A flat, strand-rich protein face with loops along its edge asks a binder to solve two problems at once. Greasy side chains want to be covered by other greasy side chains, but here they sit among acids and bases, and each of those wants an opposite charge or a hydrogen bond. A binder that is too oily strands the charges, and one that is too polar wastes the grease. The target is a DUF2283 domain-containing protein from a Microgenomates group bacterium, and the binder is a nanobody, a single antibody domain that makes contact mainly through three loops, CDR1, CDR2 and CDR3.

Target sequence: MARVKYRYDQEDDVLMVFLGKGKIDDAQQSGNIISHLSAKGELLLLEILNASKFLKETSEVFPKEVKQQALAS

Starting nanobody: EVQLVESGGGLVQAGGSLRLSCAASGSITDLNLLRWYRQAPGKQRELVASIASERSIIYVDSVKGRFTISRDNAENTLYLQMNSLKPEDTAVYYCWDLDVGGDYDDYWGQGTQVTVSS

Co-folded model of the target and the binder:
Amino acid sequence: MARVKYRYDQEDDVLMVFLGKGKIDDAQQSGNIISHLSAKGELLLLEILNASKFLKETSEVFPKEVKQQALAS
Amino acid sequence: EVQLVESGGGLVQAGGSLRLSCAASGSITDLNLLRWYRQAPGKQRELVASIASERSIIYVDSVKGRFTISRDNAENTLYLQMNSLKPEDTAVYYCWDLDVGGDYDDYWGQGTQVTVSS
């Protein structure tokens, strides 16, 4: 089981969510979200643009400590 | 550790073309996510194009149809073909590499200046 790793880039306001390792075969963008998928359809990397606004609007779905750390920036 | 060196920038008139190259000191494989970013004076850095594979290519809307990102893993090189250049494309262009197969280390190049005159 892979650990989920987060990287927030304060300069660009992008949250990167590293969900798995491997070869990226596909990338799709829907609004402020870019999803990177393996050939088998596994989500490997998720990027959330304008992350501070996104987390404010969807904060109920994330753990409180994560939301507080990201929104406090 | 990977070092990235951009080249191919310069002064060009509007409507012209340039091809940028980004040479990596280490291996670039199908486990690397590669991008071009650009930063104009006084502006925030912005994504221009992103590639992981032939089916994993993204462009910002302002360059779609004019710019083409590509990679050559055998030569450890990332390219950006820029056609129909506009003065608004004037910026320092940066190469970026993310190792999605390792510890998710990322690396930035030092940048190459592109200046498009009217």

Residues are numbered sequentially along each chain. Every structure and every effect described here is computed, not measured: a plausible prediction that no experiment has checked.

In the starting model, CDR1 places Asp30 against the target's Lys23 and Arg35 against its Glu47. CDR2 lies along the target's Ile24 to Ala27 stretch, and CDR3 covers Phe18, with Tyr104 at the centre of its contacts.

The first candidate puts tyrosine in place of Arg35 (CDR1), valine in place of Ser56 (CDR2) and lysine in place of Leu98 (CDR3). Should these substitutions be adopted, the target is predicted to be held more weakly. Arg35 forms a salt bridge with the target's Glu47, Ser56 rests on Asp26 and Leu98 covers Phe18. The model finds no reliable placement for the replacements. One plausible cost is the charge mismatch, since tyrosine cannot pair with Glu47 as arginine does. The starting design stays the best so far.

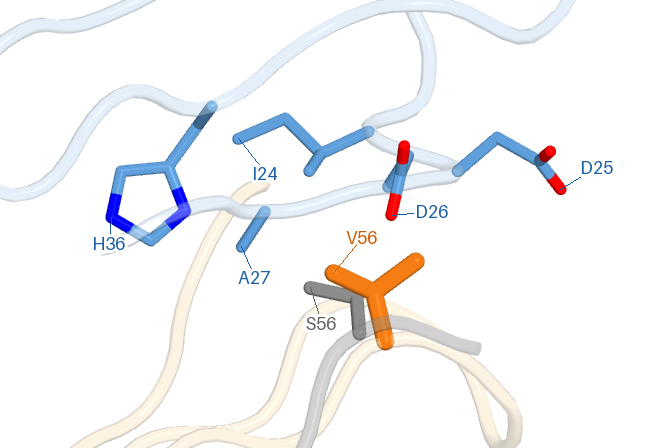
Valine in place of Ser56, with the old side chain gray, the new one orange and the target's Ile24, Asp25, Asp26, Ala27 and His36 blue. Here and below, any dashes link polar atoms that lie close in one sampled model; the description keeps to bonds found in a majority of the models.

The next candidate changes only CDR3: histidine in place of Val100, valine in place of Gly101 and asparagine in place of Tyr104. With this trio, the binder is expected to bind less tightly. Val100 touches the target's Ile24, and Gly101 only grazes Lys21. Tyr104 does far more, lying over Lys5, Phe18 and Lys21 and hydrogen-bonding with the backbone of Gly20, while its own backbone bonds to Arg7. The new side chains have no trustworthy pose, but asparagine has no aromatic ring to cover Phe18, which may be part of the loss. The starting design is kept.

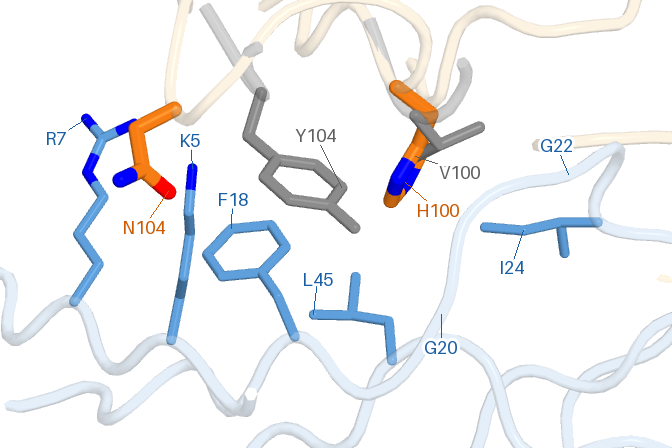
Asparagine in place of Tyr104 and histidine in place of Val100, near the target's Lys5, Arg7, Phe18, Gly20 and Ile24.

Another candidate places proline at Ala52 and leucine at Ile58, both in CDR2, and phenylalanine at Val100 in CDR3. The three substitutions together are predicted to enhance affinity for the target. Val100 reached only Ile24, whereas Phe100 also touches the target's Phe18, Lys21, Leu44 and Leu45. Pro52 keeps Ile24 and adds His36, while Leu58 keeps Ile34 but gives up Ala27. The larger greasy surface at position 100 is a reasonable explanation, though the three changes are not separated. This becomes the best design so far.

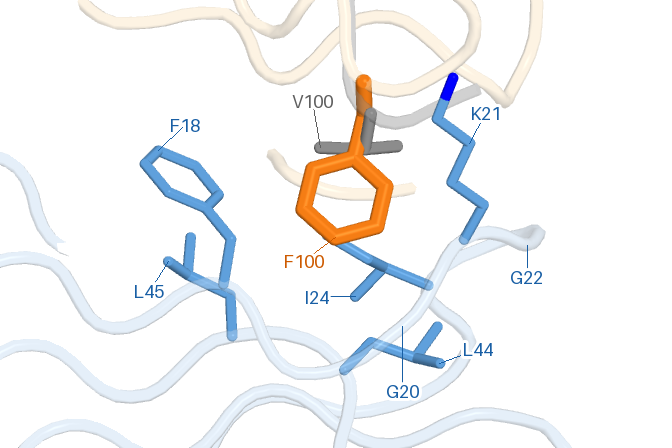
Phenylalanine in place of Val100, facing the target's Phe18, Lys21, Ile24, Leu44 and Leu45.

Proline in place of Arg35, tryptophan in place of Phe100 and histidine in place of Tyr104 come next. What this candidate does to predicted binding, relative to the best design so far, is reduce it by a large margin. It gives up the arginine facing the target's Glu47, and it alters both aromatic residues that cover Phe18 and Lys21. No dependable pose emerges for the new residues. Proline carries no charge to offer Glu47, which may contribute. The previous best carries forward.

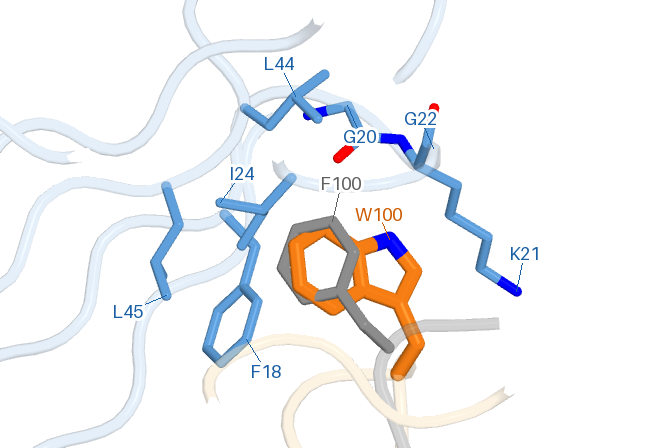
Tryptophan in place of Phe100, beside the target's Phe18, Lys21, Ile24, Leu44 and Leu45.

Three CDR2 substitutions follow: arginine in place of Ser53, isoleucine in place of Ser56 and aspartate in place of Leu58. Our calculations indicate that they disfavor complex formation with the target. Ser53 makes only light contact with Ile24 and Asp25. Ser56 sits on Asp26 and hydrogen-bonds with the backbone of Ala27, and Leu58 covers Ile34. The variant's side chains are not placed with confidence, but a charged aspartate is a poor match for greasy Ile34. The best design so far is unchanged.

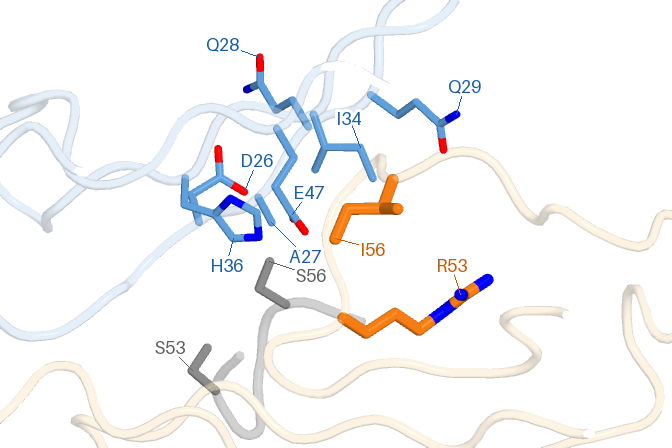
Isoleucine in place of Ser56 and arginine in place of Ser53, laid onto the earlier design's pose near the target's Asp26, Ala27, Ile34, His36 and Glu47.

The next candidate has serine in place of Asp30, valine in place of Pro52 and tyrosine in place of Ser56. Judged against the best design so far, it is predicted to confer diminished binding to the target. Asp30 forms a salt bridge with the target's Lys23, Pro52 touches Ile24 and His36, and Ser56 bonds to the backbone of Ala27. The model is unsure where the replacements go. Serine cannot supply the negative charge that Lys23 had opposite it, a likely part of the penalty. The candidate is set aside.

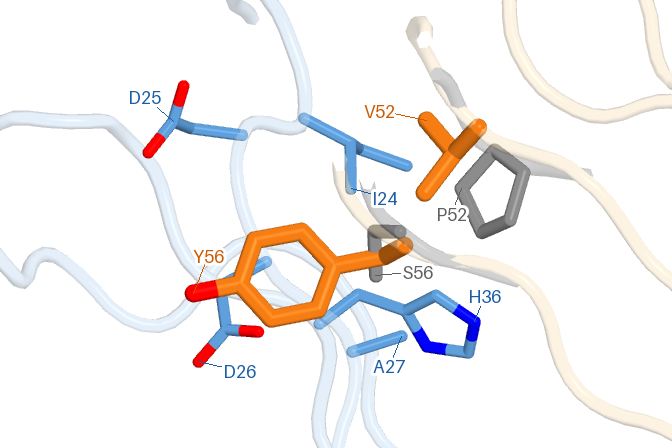
Tyrosine in place of Ser56 and valine in place of Pro52, laid onto the earlier design's pose near the target's Ile24, Asp25, Asp26, Ala27 and His36.

Now alanine replaces Glu54 and glycine replaces Ser56 in CDR2, while glutamate replaces Asp106 in CDR3. Should this set be adopted, the target is predicted to be held more tightly. Glu54 had no steady partner, and Ala54 lightly touches Ile24 and Asp25. Gly56 loses the serine's hydrogen bond and only brushes Asp26 and Ala27, yet neighbouring Ser53 and Arg55 gain hydrogen bonds with the backbone of Ile24 and Asp25. Glu106 keeps the salt bridge with Arg7, although it lies near the like-charged Asp9. Removing Glu54's negative charge beside the target's acids may help. This is the new best design so far.

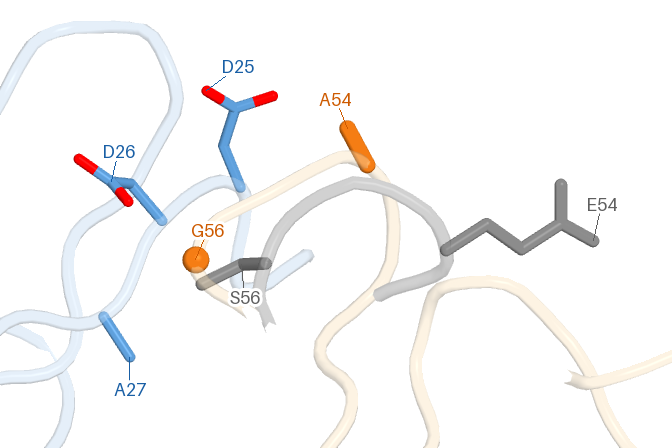
Glycine in place of Ser56 and alanine in place of Glu54, near the target's Asp25, Asp26 and Ala27.

Phenylalanine in place of Ile28, glutamate in place of Leu31 and proline in place of Asp105 make up the next candidate. With these substitutions, the binder is expected to bind more tightly. Positions 28 (just ahead of the CDR1 contacts) and 105 (CDR3) have no steady target contact before or after. Glu31 touches Gly22 and Lys23 just as Leu31 did, but now offers a negative charge near the lysine, a sensible though unisolated reason for the gain. Nearby, Asp30 pairs its backbone with that of Ile24, and Pro52 reaches Asp26 and Ala27. The candidate becomes the best design so far.

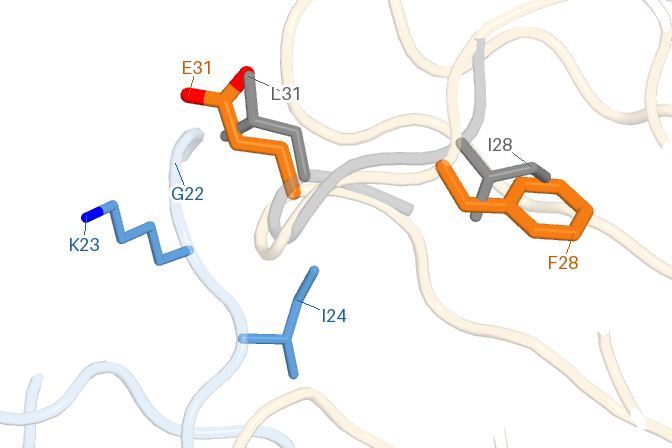
Glutamate in place of Leu31 and phenylalanine in place of Ile28, near the target's Gly22, Lys23 and Ile24.

A further candidate carries glutamate in place of Asp30, asparagine in place of Pro52 and tyrosine in place of Ser53. The combination is predicted to reduce affinity for the target severely. Glu30 is not an obvious culprit: it keeps its contact and backbone bond and gains a salt bridge with Lys23. Asn52 bonds to the backbone of Asp25 but leaves Asp26 and Ala27. Tyr53 merely grazes Ile24, where Ser53 had made two hydrogen bonds to its backbone. Tyrosine's bulk may be what disrupts that small, polar fit. The previous best stands.

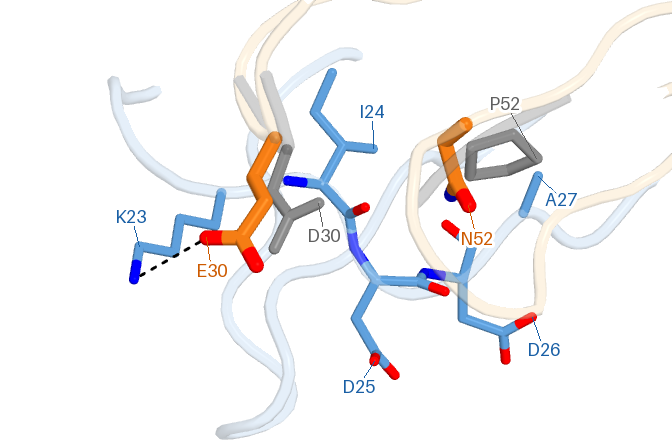
Asparagine in place of Pro52 and glutamate in place of Asp30, near the target's Lys23, Ile24, Asp25, Asp26 and Ala27.

The next candidate combines asparagine in place of Asp30, alanine in place of Ser53 and leucine in place of Trp96. What it does to predicted binding, relative to the best design so far, is reduce it. Asn30 still touches Lys23 but loses the backbone pairing with Ile24. Ala53 keeps its backbone pairing but has no hydroxyl for the second hydrogen bond, a modest loss that fits the result. Position 96, in CDR3, has no steady target contact either way. The candidate is not carried forward.

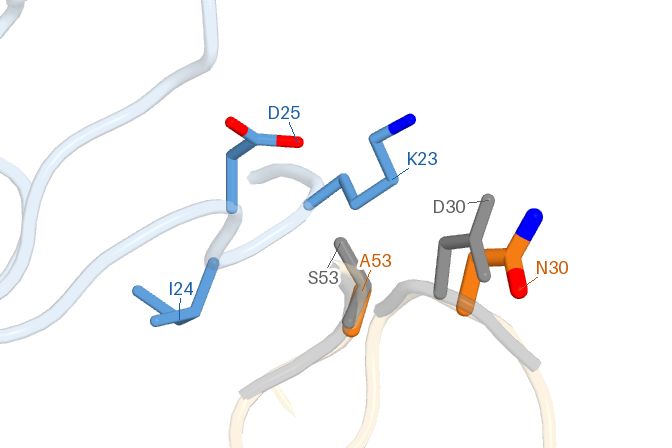
Asparagine in place of Asp30 and alanine in place of Ser53, near the target's Lys23, Ile24 and Asp25.

Aspartate in place of Glu31, phenylalanine in place of Leu58 and aspartate in place of Glu106 are tried next. Our calculations indicate that this trio strongly disfavors complex formation with the target. Phe58 keeps Gln29 and Ile34 and adds Ala27, and Asp106 keeps its salt bridge with Arg7, so neither shows an obvious fault. Asp31, however, barely meets Gly22 and Lys23, plausibly because its side chain is shorter. Pro52 also loses Asp26 and Ala27. The contacts do not fully account for so large a drop. The best design so far remains in place.

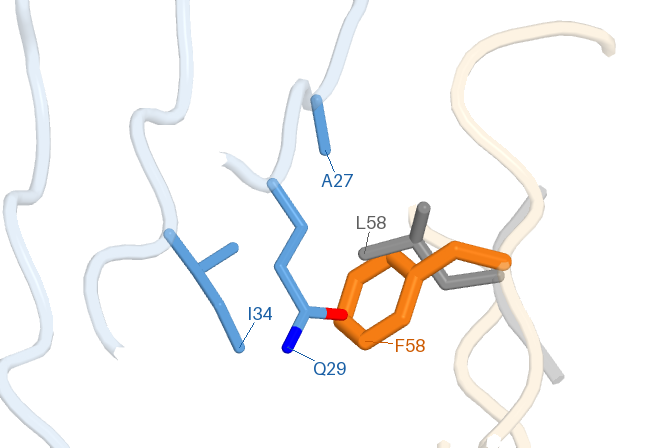
Phenylalanine in place of Leu58, near the target's Ala27, Gln29 and Ile34.

Leucine in place of Pro52, alanine in place of Gly56 and phenylalanine in place of Leu98 form another candidate. Judged against the best design so far, it is predicted to confer greatly diminished binding to the target. Pro52 touches Ile24, Asp26 and Ala27, the backbone of Gly56 bonds to Asp26, and Leu98 covers Phe18. None of the replacements has a reliable pose. All three are hydrophobic, so lost polarity is no explanation; bulk in a close-fitting region is a possible one. The earlier design is retained.

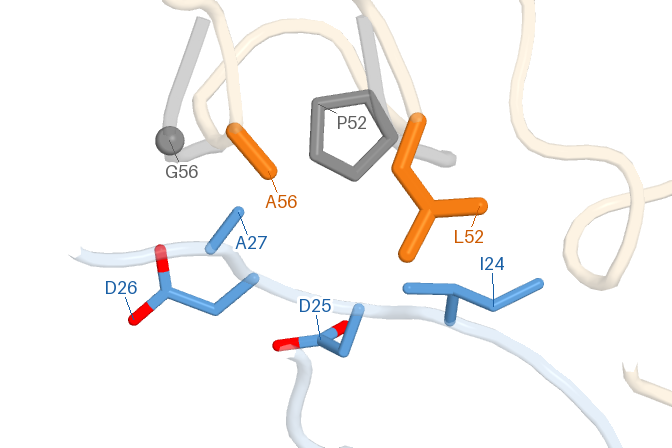
Leucine in place of Pro52 and alanine in place of Gly56, laid onto the earlier design's pose near the target's Ile24, Asp25, Asp26 and Ala27.

Staying in CDR2, the next candidate has tyrosine in place of Ser53, leucine in place of Gly56 and glycine in place of Leu58. Should it be adopted, the target is predicted to be held much more weakly. Tyr53 finds new partners in Ala27 and His36 but gives up both bonds to Ile24's backbone. Leu56 reaches Ile34, while Gly58 barely touches Gln29. With no side chain, glycine cannot cover Ile34 as Leu58 did, and Leu56 apparently does not make up for it. The best design so far does not change.

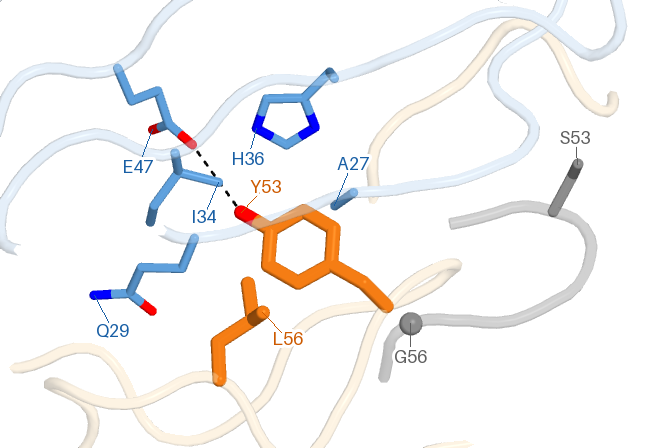
Tyrosine in place of Ser53 and leucine in place of Gly56, with the old binder laid onto the new pose near the target's Ala27, Gln29, Ile34, His36 and Glu47.

Aspartate in place of Glu31, arginine in place of Pro52 and tyrosine in place of Leu98 come together in the following candidate. With them, the binder is expected to bind far less tightly. Glu31 lies by Lys23, Pro52 nestles against Ile24, Asp26 and Ala27, and Leu98 covers Phe18. The new arrangement is not resolved with confidence. Arginine might have been welcome near Asp26, but it is also long and charged beside greasy Ile24, which may count against it. The candidate is dropped.

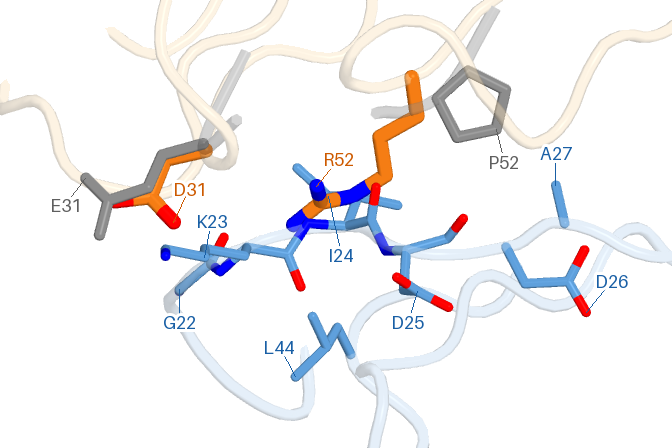
Arginine in place of Pro52 and aspartate in place of Glu31, laid onto the earlier design's pose near the target's Lys23, Ile24, Asp25, Asp26 and Ala27.

The next candidate places asparagine at Ser53, phenylalanine at Asp103 and aspartate at Glu106. The set is predicted to reduce affinity for the target. Asp103, in CDR3, forms a salt bridge with the target's Lys5; Phe103 only skims Lys5 and Arg7. Asn53 keeps one of serine's two hydrogen bonds to Ile24, and Asp106 still pairs with Arg7. Losing a negative charge between two basic residues is the clearest likely cost. The previous best continues.

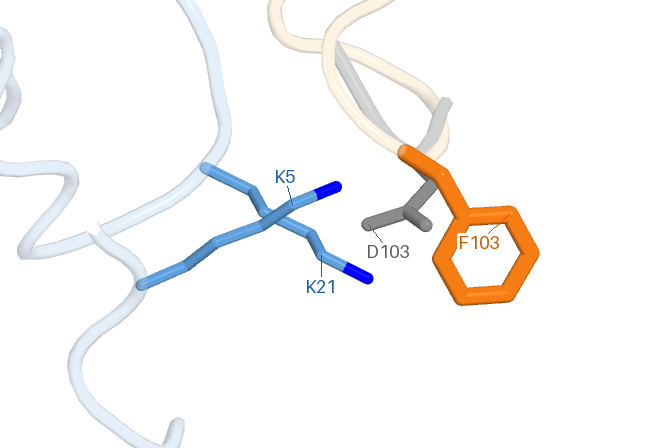
Phenylalanine in place of Asp103, near the target's Lys5 and Lys21.

Asparagine in place of Asp30, leucine in place of Pro52 and arginine in place of Phe100 follow. What this candidate does to predicted binding, relative to the best design so far, is reduce it drastically. Phe100 covers Ile24, Leu44 and Leu45 and pairs its backbone with that of Gly22. The model gives no firm position for any replacement. A charged arginine is poorly suited to that greasy cluster, a likely contributor. The candidate goes no further.

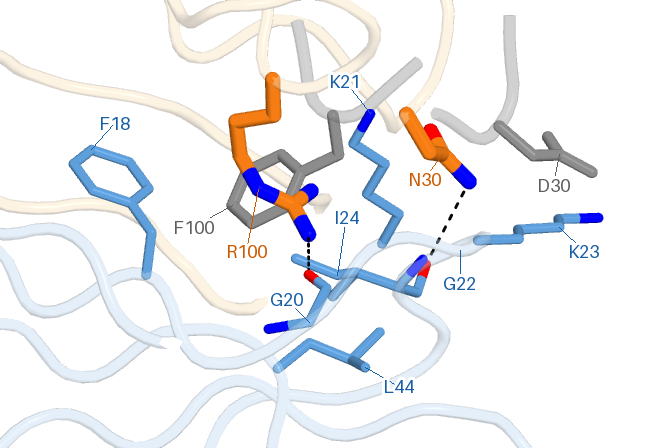
Arginine in place of Phe100 and asparagine in place of Asp30, near the target's Phe18, Lys23, Ile24 and Leu44.

Another candidate brings histidine in place of Leu33, isoleucine in place of Leu58 and histidine in place of Phe100. Our calculations indicate that it strongly disfavors complex formation with the target. On contacts alone this is puzzling. His33 still touches His36, and His100 keeps Phe100's contacts while adding Phe18, Lys21 and a hydrogen bond to Gly20's backbone. Ile58, though, swaps Gln29 and Ile34 for Ala27. Histidine's greater polarity may suit these greasy surroundings less well, but the contacts do not settle it. The best design so far holds.

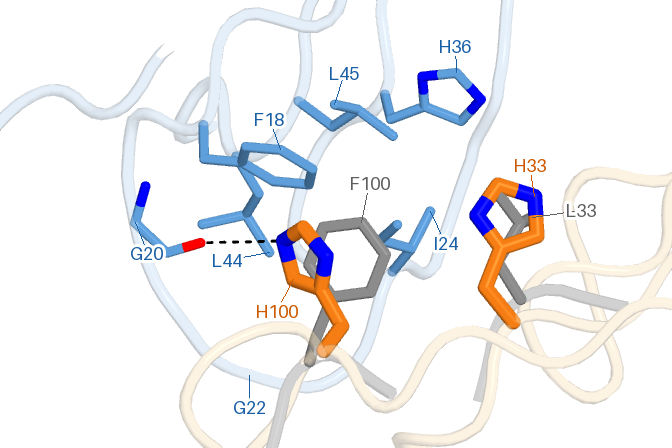
Histidine in place of Phe100 and histidine in place of Leu33, near the target's Phe18, Gly20, Ile24, His36 and Leu44.

One more candidate has serine in place of Arg35, asparagine in place of Pro52 and arginine in place of Tyr104. Judged against the best design so far, it is predicted to confer severely diminished binding to the target. Arg35 pairs with Glu47 and hydrogen-bonds with His36, while Tyr104 covers Lys5, Phe18, Gly20 and Lys21. The replacements are not confidently placed. Arginine at 104 would bring positive charge toward Lys5, Arg7 and Lys21, a probable source of repulsion. The candidate is not adopted.

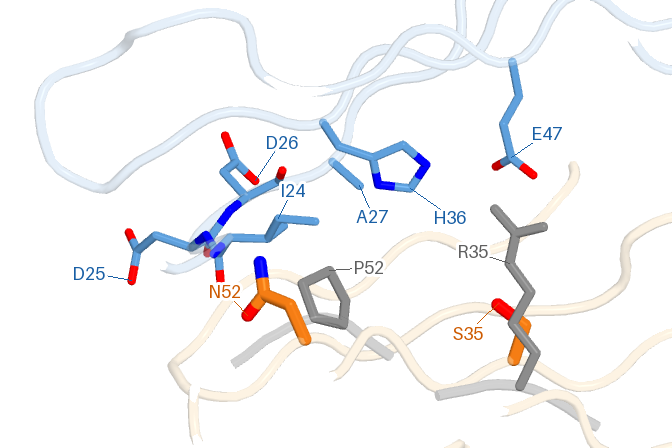
Asparagine in place of Pro52 and serine in place of Arg35, near the target's Ile24, Asp26, Ala27, His36 and Glu47.

The best design overall is therefore the one that gained Phe28, Glu31 and Pro105, on top of Pro52, Ala54, Gly56, Leu58, Phe100 and Glu106. It is predicted to bind far better than the starting nanobody.

Final nanobody: EVQLVESGGGLVQAGGSLRLSCAASGSFTDENLLRWYRQAPGKQRELVASIPSARGILYVDSVKGRFTISRDNAENTLYLQMNSLKPEDTAVYYCWDLDFGGDYPEYWGQGTQVTVSS

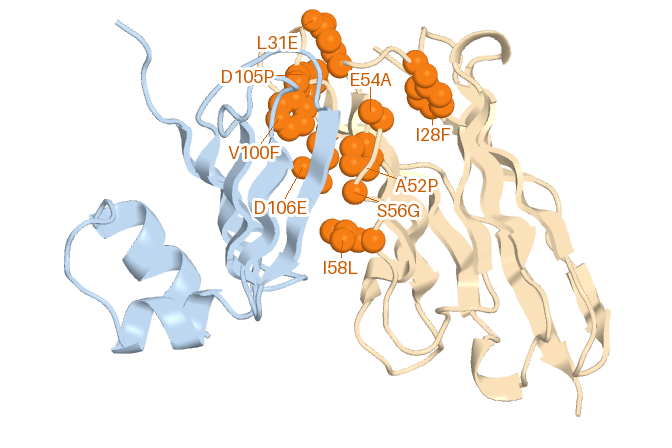
The whole final complex, with the target pale blue, the binder pale orange and the side chains that differ from the start shown as orange spheres.

What does this target want from a binder? The predictions favor greasy side chains over its greasy patches: phenylalanine at 100 against Ile24, Leu44 and Leu45, and leucine at 98 over Phe18 and at 58 over Ile34. Bigger, smaller or more polar replacements there all came in losing sets. Tyr104 looks central, and asparagine, histidine and arginine each appeared in weaker candidates.

Charges should answer charges. The predictions favor arginine at 35 for Glu47, acids at 30 and 31 near Lys23, an acid at 103 for Lys5 and one at 106 for Arg7. At 31 and 106 glutamate belongs to the best design, though aspartate was never tested alone at either.

Along Ile24 to Ala27, compact residues fare best: proline at 52, serine at 53, alanine at 54 and glycine at 56. Avoid bulk at 53 and 56, charge against the greasy patches, and positive charge near Lys5 and Arg7. Because substitutions always came in threes, these are leanings rather than proofs, and a new contact alone did not guarantee a better prediction.